# Substitutions at the interface of a nanobody and a Streptacidiphilus NTF2 family protein

The starting design is a nanobody (VHH) modelled against a nuclear transport factor 2 (NTF2) family protein from Streptacidiphilus, with its CDR3 loop lying across a largely helical surface. The structures and outcomes described here are all computed, with no measured affinities behind them.

Target sequence: MNTNTTEISRNVVEAYIEALSSGRIDDAKAMFAEDATWTLGGDLPMSGTWHGRKGIFEDFLGLAFGRLDATTVALNTTNLVAVGDTVVVEWTSDATARDGGHYHQQCAGFFIVRDGLIAAVREYFDTDHARRVLFAA

Starting nanobody sequence: EVQLVESGGGLVQAGGSLRLFCAASGFSISKLEMAWLRQAPGKRREWVALIDSDGSTNYADSVKDRFTISRDNAKNTVSLQMNSLKPEDTAIYFCARYALYFFNLWGQGTQVTVSS

Modelled complex:
């Protein structure tokens, strides 16, 4: 196991989480490669692969949060494991949906670090919960 | 300690004006987007005004042309000028730090009451 590569990857993802939680959004975006991807697993309307900083932070995240009451959203990192170029992060997302339903999501993301930047994220969560709370007619 | 503290609330007659202030401590607002929100009795908290780090502003339709959000990065403050106040503007007003699509730091709020 290359502990230097692991520590670099861990530091990059931790810096991203720190920038995001501090509201330093431009710094958070800059932790991603310009051609980075974010893939949401499953079969939701927003599932699939989103390309580039704009695709990720404007299009994907806009859709993800657009069905939530932004004043109620709480995100909490619950675990982080780094091995080589891969950092696995677990977090929870708690919010009230715009129609009043309670949204409590448990998420995992595989953050792939290359050249000191996040090159790809593969995200998984309970798509049945998301469909019932956020995408029901 | 990281916090936001609102001030300037009070009782005002309809048609009147009021200026709210928000002081940030423990962090700099200069590169951040900041917001005012409000919560009327029995209603959900709603955003009122947003101001980006470059000074660009956005307003809820219900307050457009009556309210003005501004920032003073040197004093680390955000303010909300409220003109032509209506009884419907009665609420607790909150200052908040906007992080992408949600608010990750809130003040305690300041009460604004508009009487007829």
């Amino acid at each position: 196991m290359n502990t230097n590569t692991t520590e670099i990857s861990r530091n990059v993802v931790e810096a991203y989480i720190e920038a995001l939680s501090s509201g330093r959004i431009d710094d958070a975006k800059a932790m991603f490669a310009e051609d980075a991807t974010w893939t949401l697993g499953g079969d939701l309307p927003m599932s699939g692969t989103w390309h580039g900083r704009k695709g990720i932070f404007e299009d994907f995240l806009g859709l993800a949060f657009g069905r939530l009451d932004a004043t109620t959203v709480a995100l909490n990192t619950t675990n982080l494991v780094a091995v080589g170029d891969t950092v696995v992060v677990e977090w929870t997302s708690d919010a009230t949906a715009r129609d009043g339903g309670h949204y409590h999501q448990q998420c995992a993301g595989f953050f792939i670090v290359r050249d000191g930047l996040i090159a790809a994220v593969r995200e998984y969560f309970d798509t049945d919960h998301a469909r019932r709370v956020l995408f029901a007619a | 300690e990281v916090q936001l503290v609102e001030s300037g609330g009070g009782l005002v007659q309809a048609g009147g004006s009021l200026r709210l202030f928000c002081a940030a401590s423990g962090f700099s607002i200069s590169k951040l987007e900041m917001a005012w929100l409000r919560q009327a009795p029995g209603k959900r908290r709603e955003w009122v005004a947003l101001i980006d780090s470059d000074g660009s502003t956005n307003y809820a339709d219900s307050v457009k042309d009556r309210f003005t959000i501004s920032r003073d990065n040197a004093k680390n403050t955000v303010s909300l000028q409220m003109n032509s106040l209506k009884p419907e503007d009665t609420a607790i007003y909150f200052c908040a730090r906007y992080a992408l699509y949600f608010f990750n730091l809130w003040g305690q709020g300041t009460q604004v009451t508009v009487s007829s």

Numbering is sequential along each chain and follows no antibody scheme.

In CDR3, Ala99 touches target Ile25, and Leu100 rests against target Ile25, Phe57 and Leu61. Binder Tyr101 hydrogen-bonds to the backbone of target Phe57 and Glu58 while lying along Leu61, Gly62 and Phe65. Binder Phe102 meets target Phe65, Val73 and Leu75, and binder Phe103 covers target Ala70 and Thr71. Flanking this stretch, Arg97 and Asn104 hydrogen-bond to the backbone of target Ser21.

CDR1 places Leu32 against target Gly23 and Arg24. Framework residues Leu37, Arg45 and Trp106 gather around target Thr71, and framework Arg44 forms a salt bridge with target Asp69 and a hydrogen bond to the backbone of target Arg98.

Each mutant is compared with the baseline, meaning the best design so far.

## 1. Y98F

The CDR3 substitution Y98F scores about level with the baseline. Neither Tyr98 nor Phe98 makes a lasting contact with the target, so the hydroxyl appears dispensable here. Elsewhere, binder Arg44 loses its hydrogen bond to target Arg98 at no evident cost. The starting design remains the baseline.

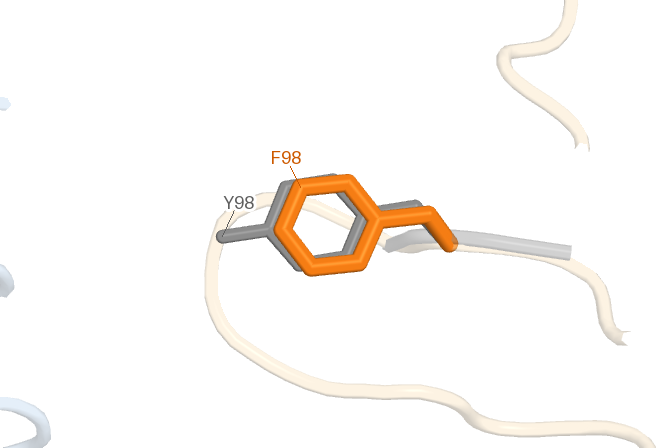
Close-up of Y98F, with the old side chain gray and the new one orange; target residues, blue in these views, are too distant to be drawn here. Here and below, any dashes link polar atoms that lie close in one sampled model; some don't hold up in repeat predictions, and the text doesn't count them.

## 2. Y101R

Y101R, in the middle of CDR3, scores below the baseline and is not kept. Tyr101 combines hydrogen bonds to the backbone of target Phe57 and Glu58 with a ring laid over Leu61, Gly62 and Phe65. The mutant cannot be placed reliably on the target, but a flexible, charged arginine is plausibly a poor match for that nonpolar surface.

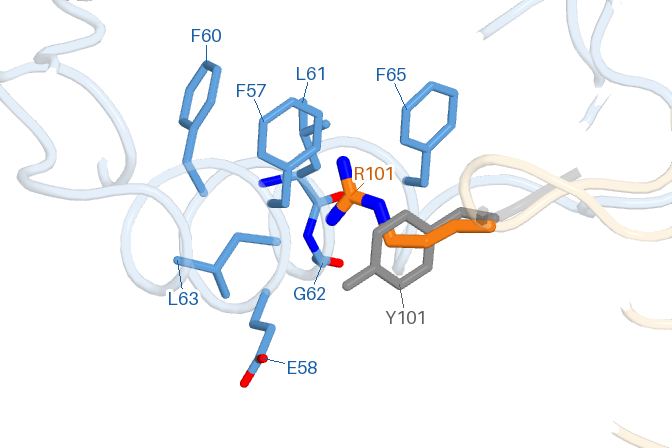
Y101R laid onto the baseline pose, with target residues including Phe57, Glu58, Leu61 and Phe65.

## 3. L32Y

With L32Y in CDR1, the design scores below the baseline. Leu32 sits against target Gly23 and Arg24, in a short loop between helices, whereas the position of the mutant is uncertain. The longer, rigid tyrosine may be hard to accommodate so close to the target backbone. Leucine is retained.

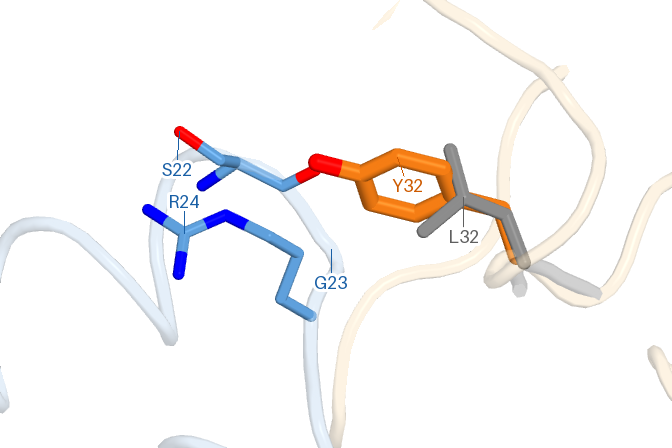
L32Y superimposed on the baseline pose, beside target Ser22, Gly23 and Arg24.

## 4. Y101A

The Y101A mutant scores below the baseline and is set aside. No dependable model of its complex emerges. A methyl group presumably cannot cover target Leu61, Gly62 and Phe65 as the tyrosine ring does, and it offers no polar group to the target backbone.

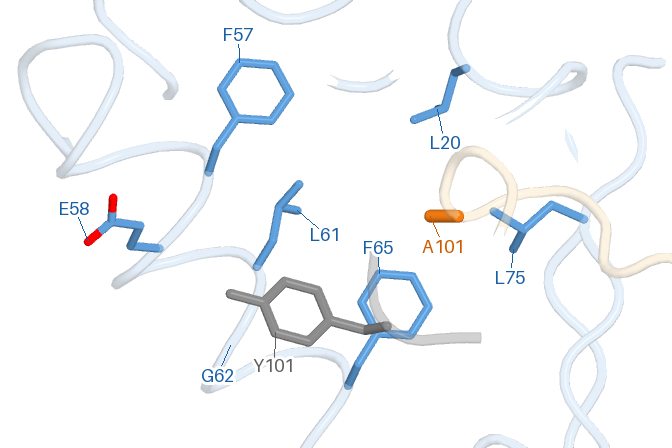
Y101A laid onto the baseline pose, with target residues including Phe57, Leu61, Gly62 and Phe65.

## 5. Y101V

Placing valine at the same position, Y101V, gives a mutant that scores below the baseline and is not adopted. Its contacts are unresolved. Valine is nonpolar but short and branched, so the result suggests that hydrophobicity alone does not replace the reach of tyrosine toward target Phe57 and Glu58.

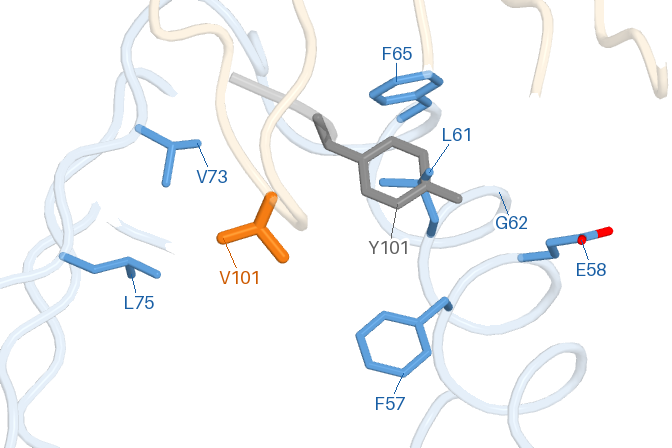
Y101V with nearby target residues, including Phe57, Glu58, Leu61 and Phe65.

## 6. Y101W

Y101W scores below the baseline, which stays unchanged. Tryptophan offers both an aromatic face and a hydrogen-bond donor, yet the mutant finds no well-defined position. Its larger ring and differently placed donor may be unable to lie along target Leu61 and Gly62 while also reaching the backbone that tyrosine engages.

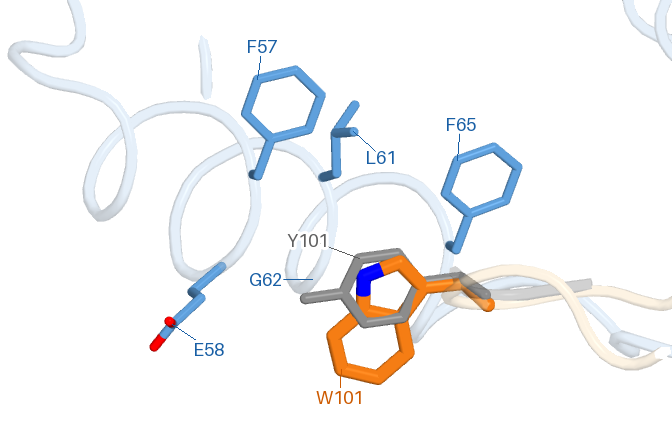
Y101W beside target Phe57, Glu58, Leu61, Gly62 and Phe65.

## 7. Y101F

The substitution Y101F scores below the baseline and is dropped. Only the hydroxyl is removed, and that is enough to leave the modelled complex uncertain. The likely inference is that the hydrogen bonds to target Phe57 and Glu58 matter in their own right, perhaps by fixing the ring against the helix.

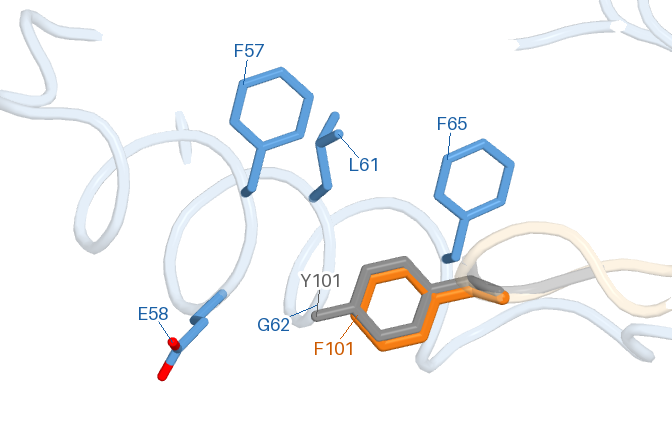
Y101F with target Phe57, Glu58, Leu61, Gly62 and Phe65.

## 8. L100F

At the neighbouring CDR3 position, L100F scores below the baseline. Leu100 fits among target Ile25, Phe57 and Leu61, while no trustworthy contacts can be assigned to Phe100. Both side chains are hydrophobic, so size or shape is the probable difficulty, with a flat ring suiting this recess less well. Leucine stays.

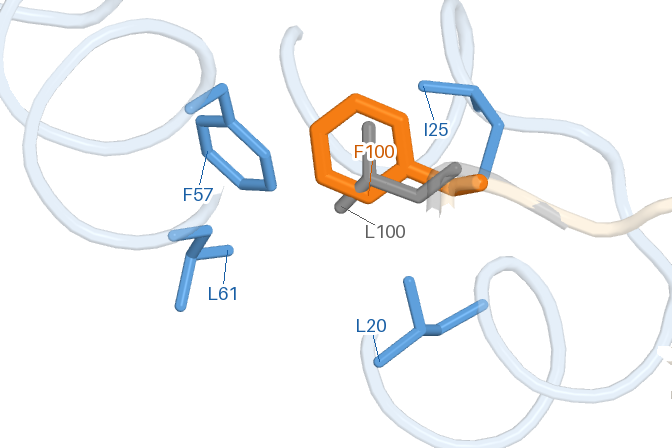
L100F among target Leu20, Ile25, Phe57 and Leu61.

## 9. E33Y

The CDR1 substitution E33Y scores far above the baseline. Glu33 has no persistent partner on the target, whereas Tyr33 lies against target Ile25 and hydrogen-bonds to target Asp26. Tyrosine seems to suit this pairing of nonpolar and acidic neighbours, and removing a negative charge near Asp26 may also help.

The surrounding interface changes too. Binder Lys31 gains a salt bridge with target Asp27, and binder Arg97 and Tyr98 come into contact with target Gly23 and Ile25, respectively. The hydrogen bond from binder Arg44 to target Arg98 is lost. E33Y is carried forward as the new baseline.

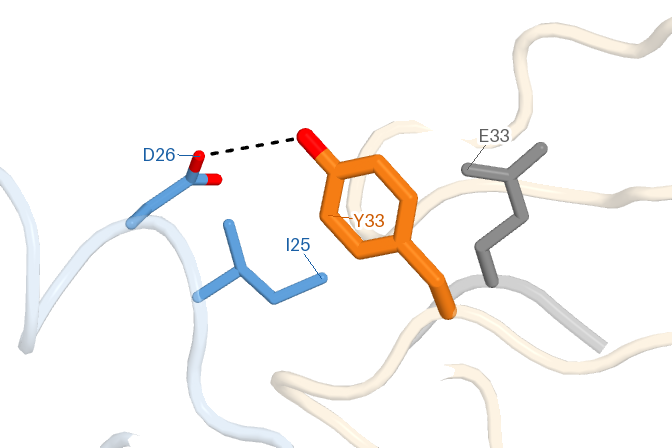
E33Y beside target Ile25 and Asp26.

## 10. F102Q

Added to that design, F102Q in CDR3 scores above the baseline. Phe102 touches target Phe65, Val73 and Leu75; Gln102 keeps Val73 and Leu75 but gives up Phe65. Binder Tyr33 also settles against target Asp26. These contacts do not clearly explain the gain, although a slimmer, flexible side chain with a polar tip may be easier to accommodate here. The baseline becomes E33Y+F102Q.

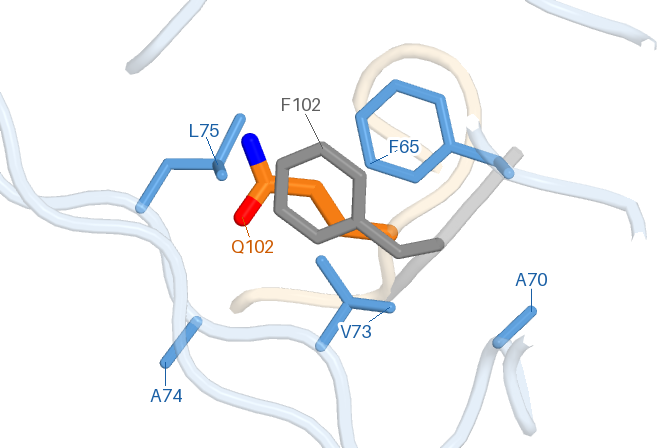
F102Q with target Phe65, Ala70, Val73, Ala74 and Leu75.

## 11. Y33N

Y33N, in CDR1, scores far below the baseline and is discarded. Tyr33 covers target Ile25 and Asp26 and hydrogen-bonds to the latter, but the mutant has no reliable placement. Asparagine can donate a hydrogen bond, yet it probably lacks both the length and the nonpolar surface to do the same job.

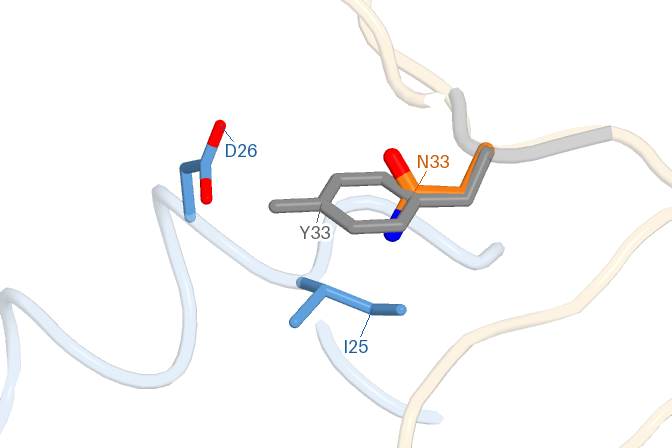
Y33N overlaid on the baseline pose, with target Ile25 and Asp26.

## 12. Y33K

With Y33K, the design scores far below the baseline. Lys33 holds no stable contact with target Ile25, Asp26 or any other target residue. Binder Ser53, in CDR2, also loses a hydrogen bond that it makes to Asp26 in the baseline, and binder Arg45 parts from target Thr71. A positive charge near the aspartate thus appears to be no substitute for the ring and its hydroxyl. Tyr33 is kept.

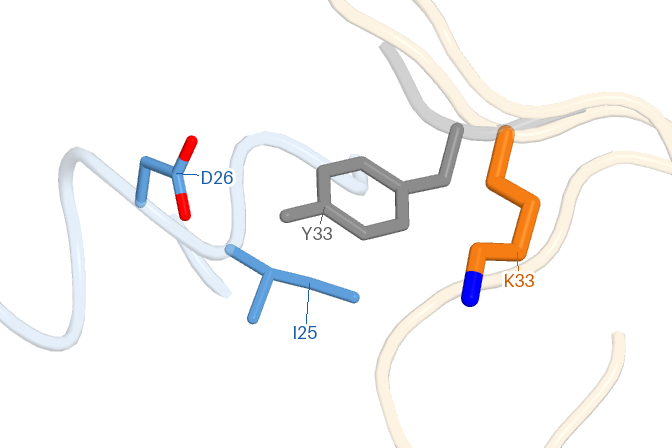
Y33K beside target Ile25 and Asp26.

## 13. N104S

Near the end of CDR3, N104S scores far below the baseline and is not retained. Asn104 hydrogen-bonds to the backbone of target Ser21, while the arrangement of the mutant remains undetermined. Serine is also polar but may be too short to make this bond, which could help hold the loop against the target.

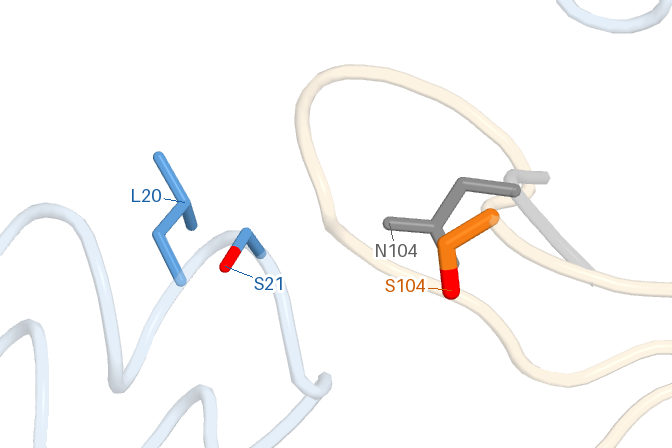
N104S laid onto the baseline pose, with target Leu20 and Ser21.

## 14. Y98S

The CDR3 mutant Y98S scores far below the baseline, so tyrosine stays. In this background Tyr98 leans on target Ile25, and the serine mutant yields no convincing complex. Since phenylalanine is tolerated in the starting design, the ring is probably the important feature, either covering Ile25 or supporting the shape of CDR3. The two substitutions are made on different baselines, however, which limits the comparison.

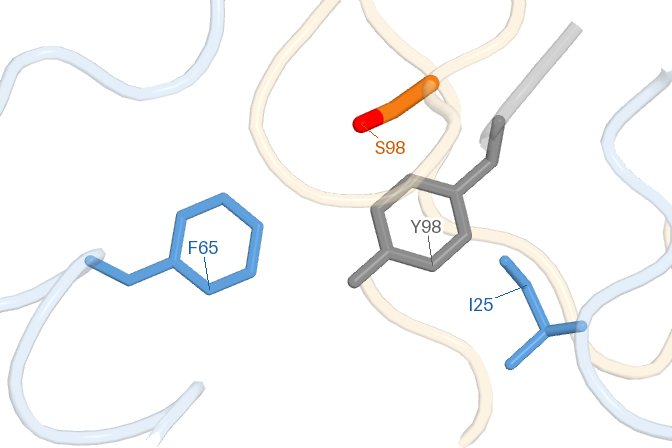
Y98S with target Ile25 and Phe65.

## 15. Q102I

Q102I scores far below the baseline and is not carried forward. Gln102 rests on target Val73 and Leu75, which might seem natural partners for isoleucine, but the mutant cannot be positioned with confidence. Isoleucine branches next to the backbone, unlike glutamine or phenylalanine, and may therefore distort the loop or crowd the target.

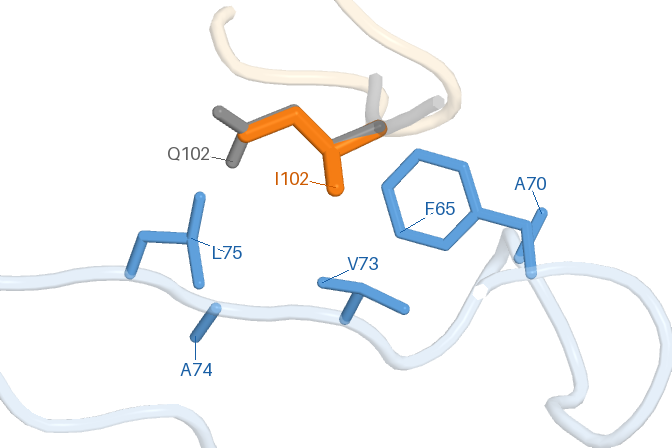
Q102I with target Phe65, Ala70, Val73, Ala74 and Leu75.

## 16. Y101V

Made on the E33Y+F102Q design, Y101V scores far below the baseline and is set aside. Tyr101 still bonds to the backbone of target Phe57 and Glu58 and covers Leu61, Gly62 and Phe65, while the valine mutant again lacks a settled position. The added CDR1 contacts apparently cannot compensate for losing this tyrosine.

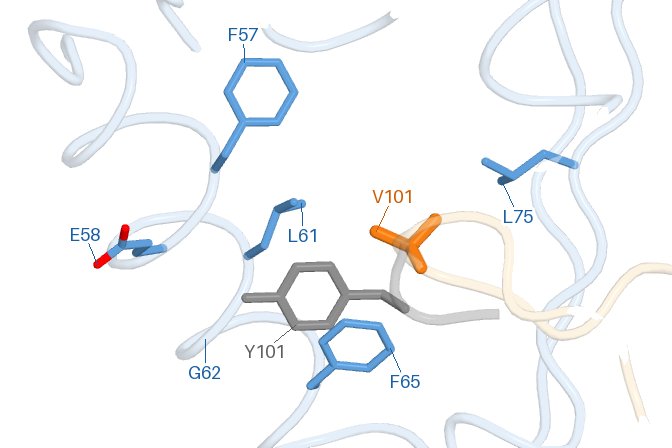
Y101V with target Phe57, Glu58, Leu61, Gly62, Phe65 and Leu75.

## Final design

The best design is E33Y+F102Q, which scores far above the starting nanobody. Its interface is predicted with moderate confidence. The hydrogen bond from binder Arg44 to target Arg98 reappears in the final model, suggesting that this contact is a variable one.

Final nanobody sequence: EVQLVESGGGLVQAGGSLRLFCAASGFSISKLYMAWLRQAPGKRREWVALIDSDGSTNYADSVKDRFTISRDNAKNTVSLQMNSLKPEDTAIYFCARYALYQFNLWGQGTQVTVSS

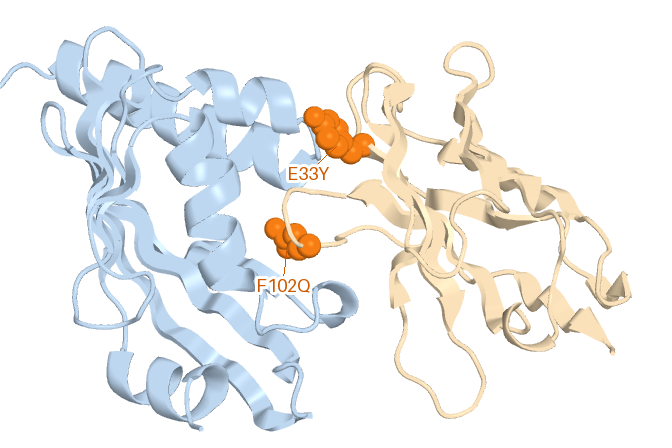
The whole final complex, with the target pale blue, the binder pale orange and the side chains introduced by E33Y+F102Q as orange spheres.

## What this target wants from a binder

The predictions favor a CDR3 that combines close nonpolar fit with hydrogen bonds to the target backbone. Binder Tyr101 does both along the helix from target Phe57 to Phe65, and it outscores every replacement tried. Around it, the preferred binder residues are leucine at 100 for the hydrophobic recess, asparagine at 104 to reach target Ser21, an aromatic ring at 98, and glutamine at 102 beside target Val73 and Leu75.

In CDR1, the predictions favor leucine at 32 and tyrosine at 33, where engaging target Ile25 and Asp26 accompanies the largest gain. Binder Lys31, Arg44, Arg45, Ser53, Arg97, Phe103 and Trp106 complete the modelled interface, but their individual importance is untested.

The changes to avoid in the binder, on this computed evidence, are larger aromatics at 32 and 100, small polar residues at 33 and 98, a charge of either sign at 33, isoleucine at 102, serine at 104, and loss of the tyrosine at 101, even of its hydroxyl alone.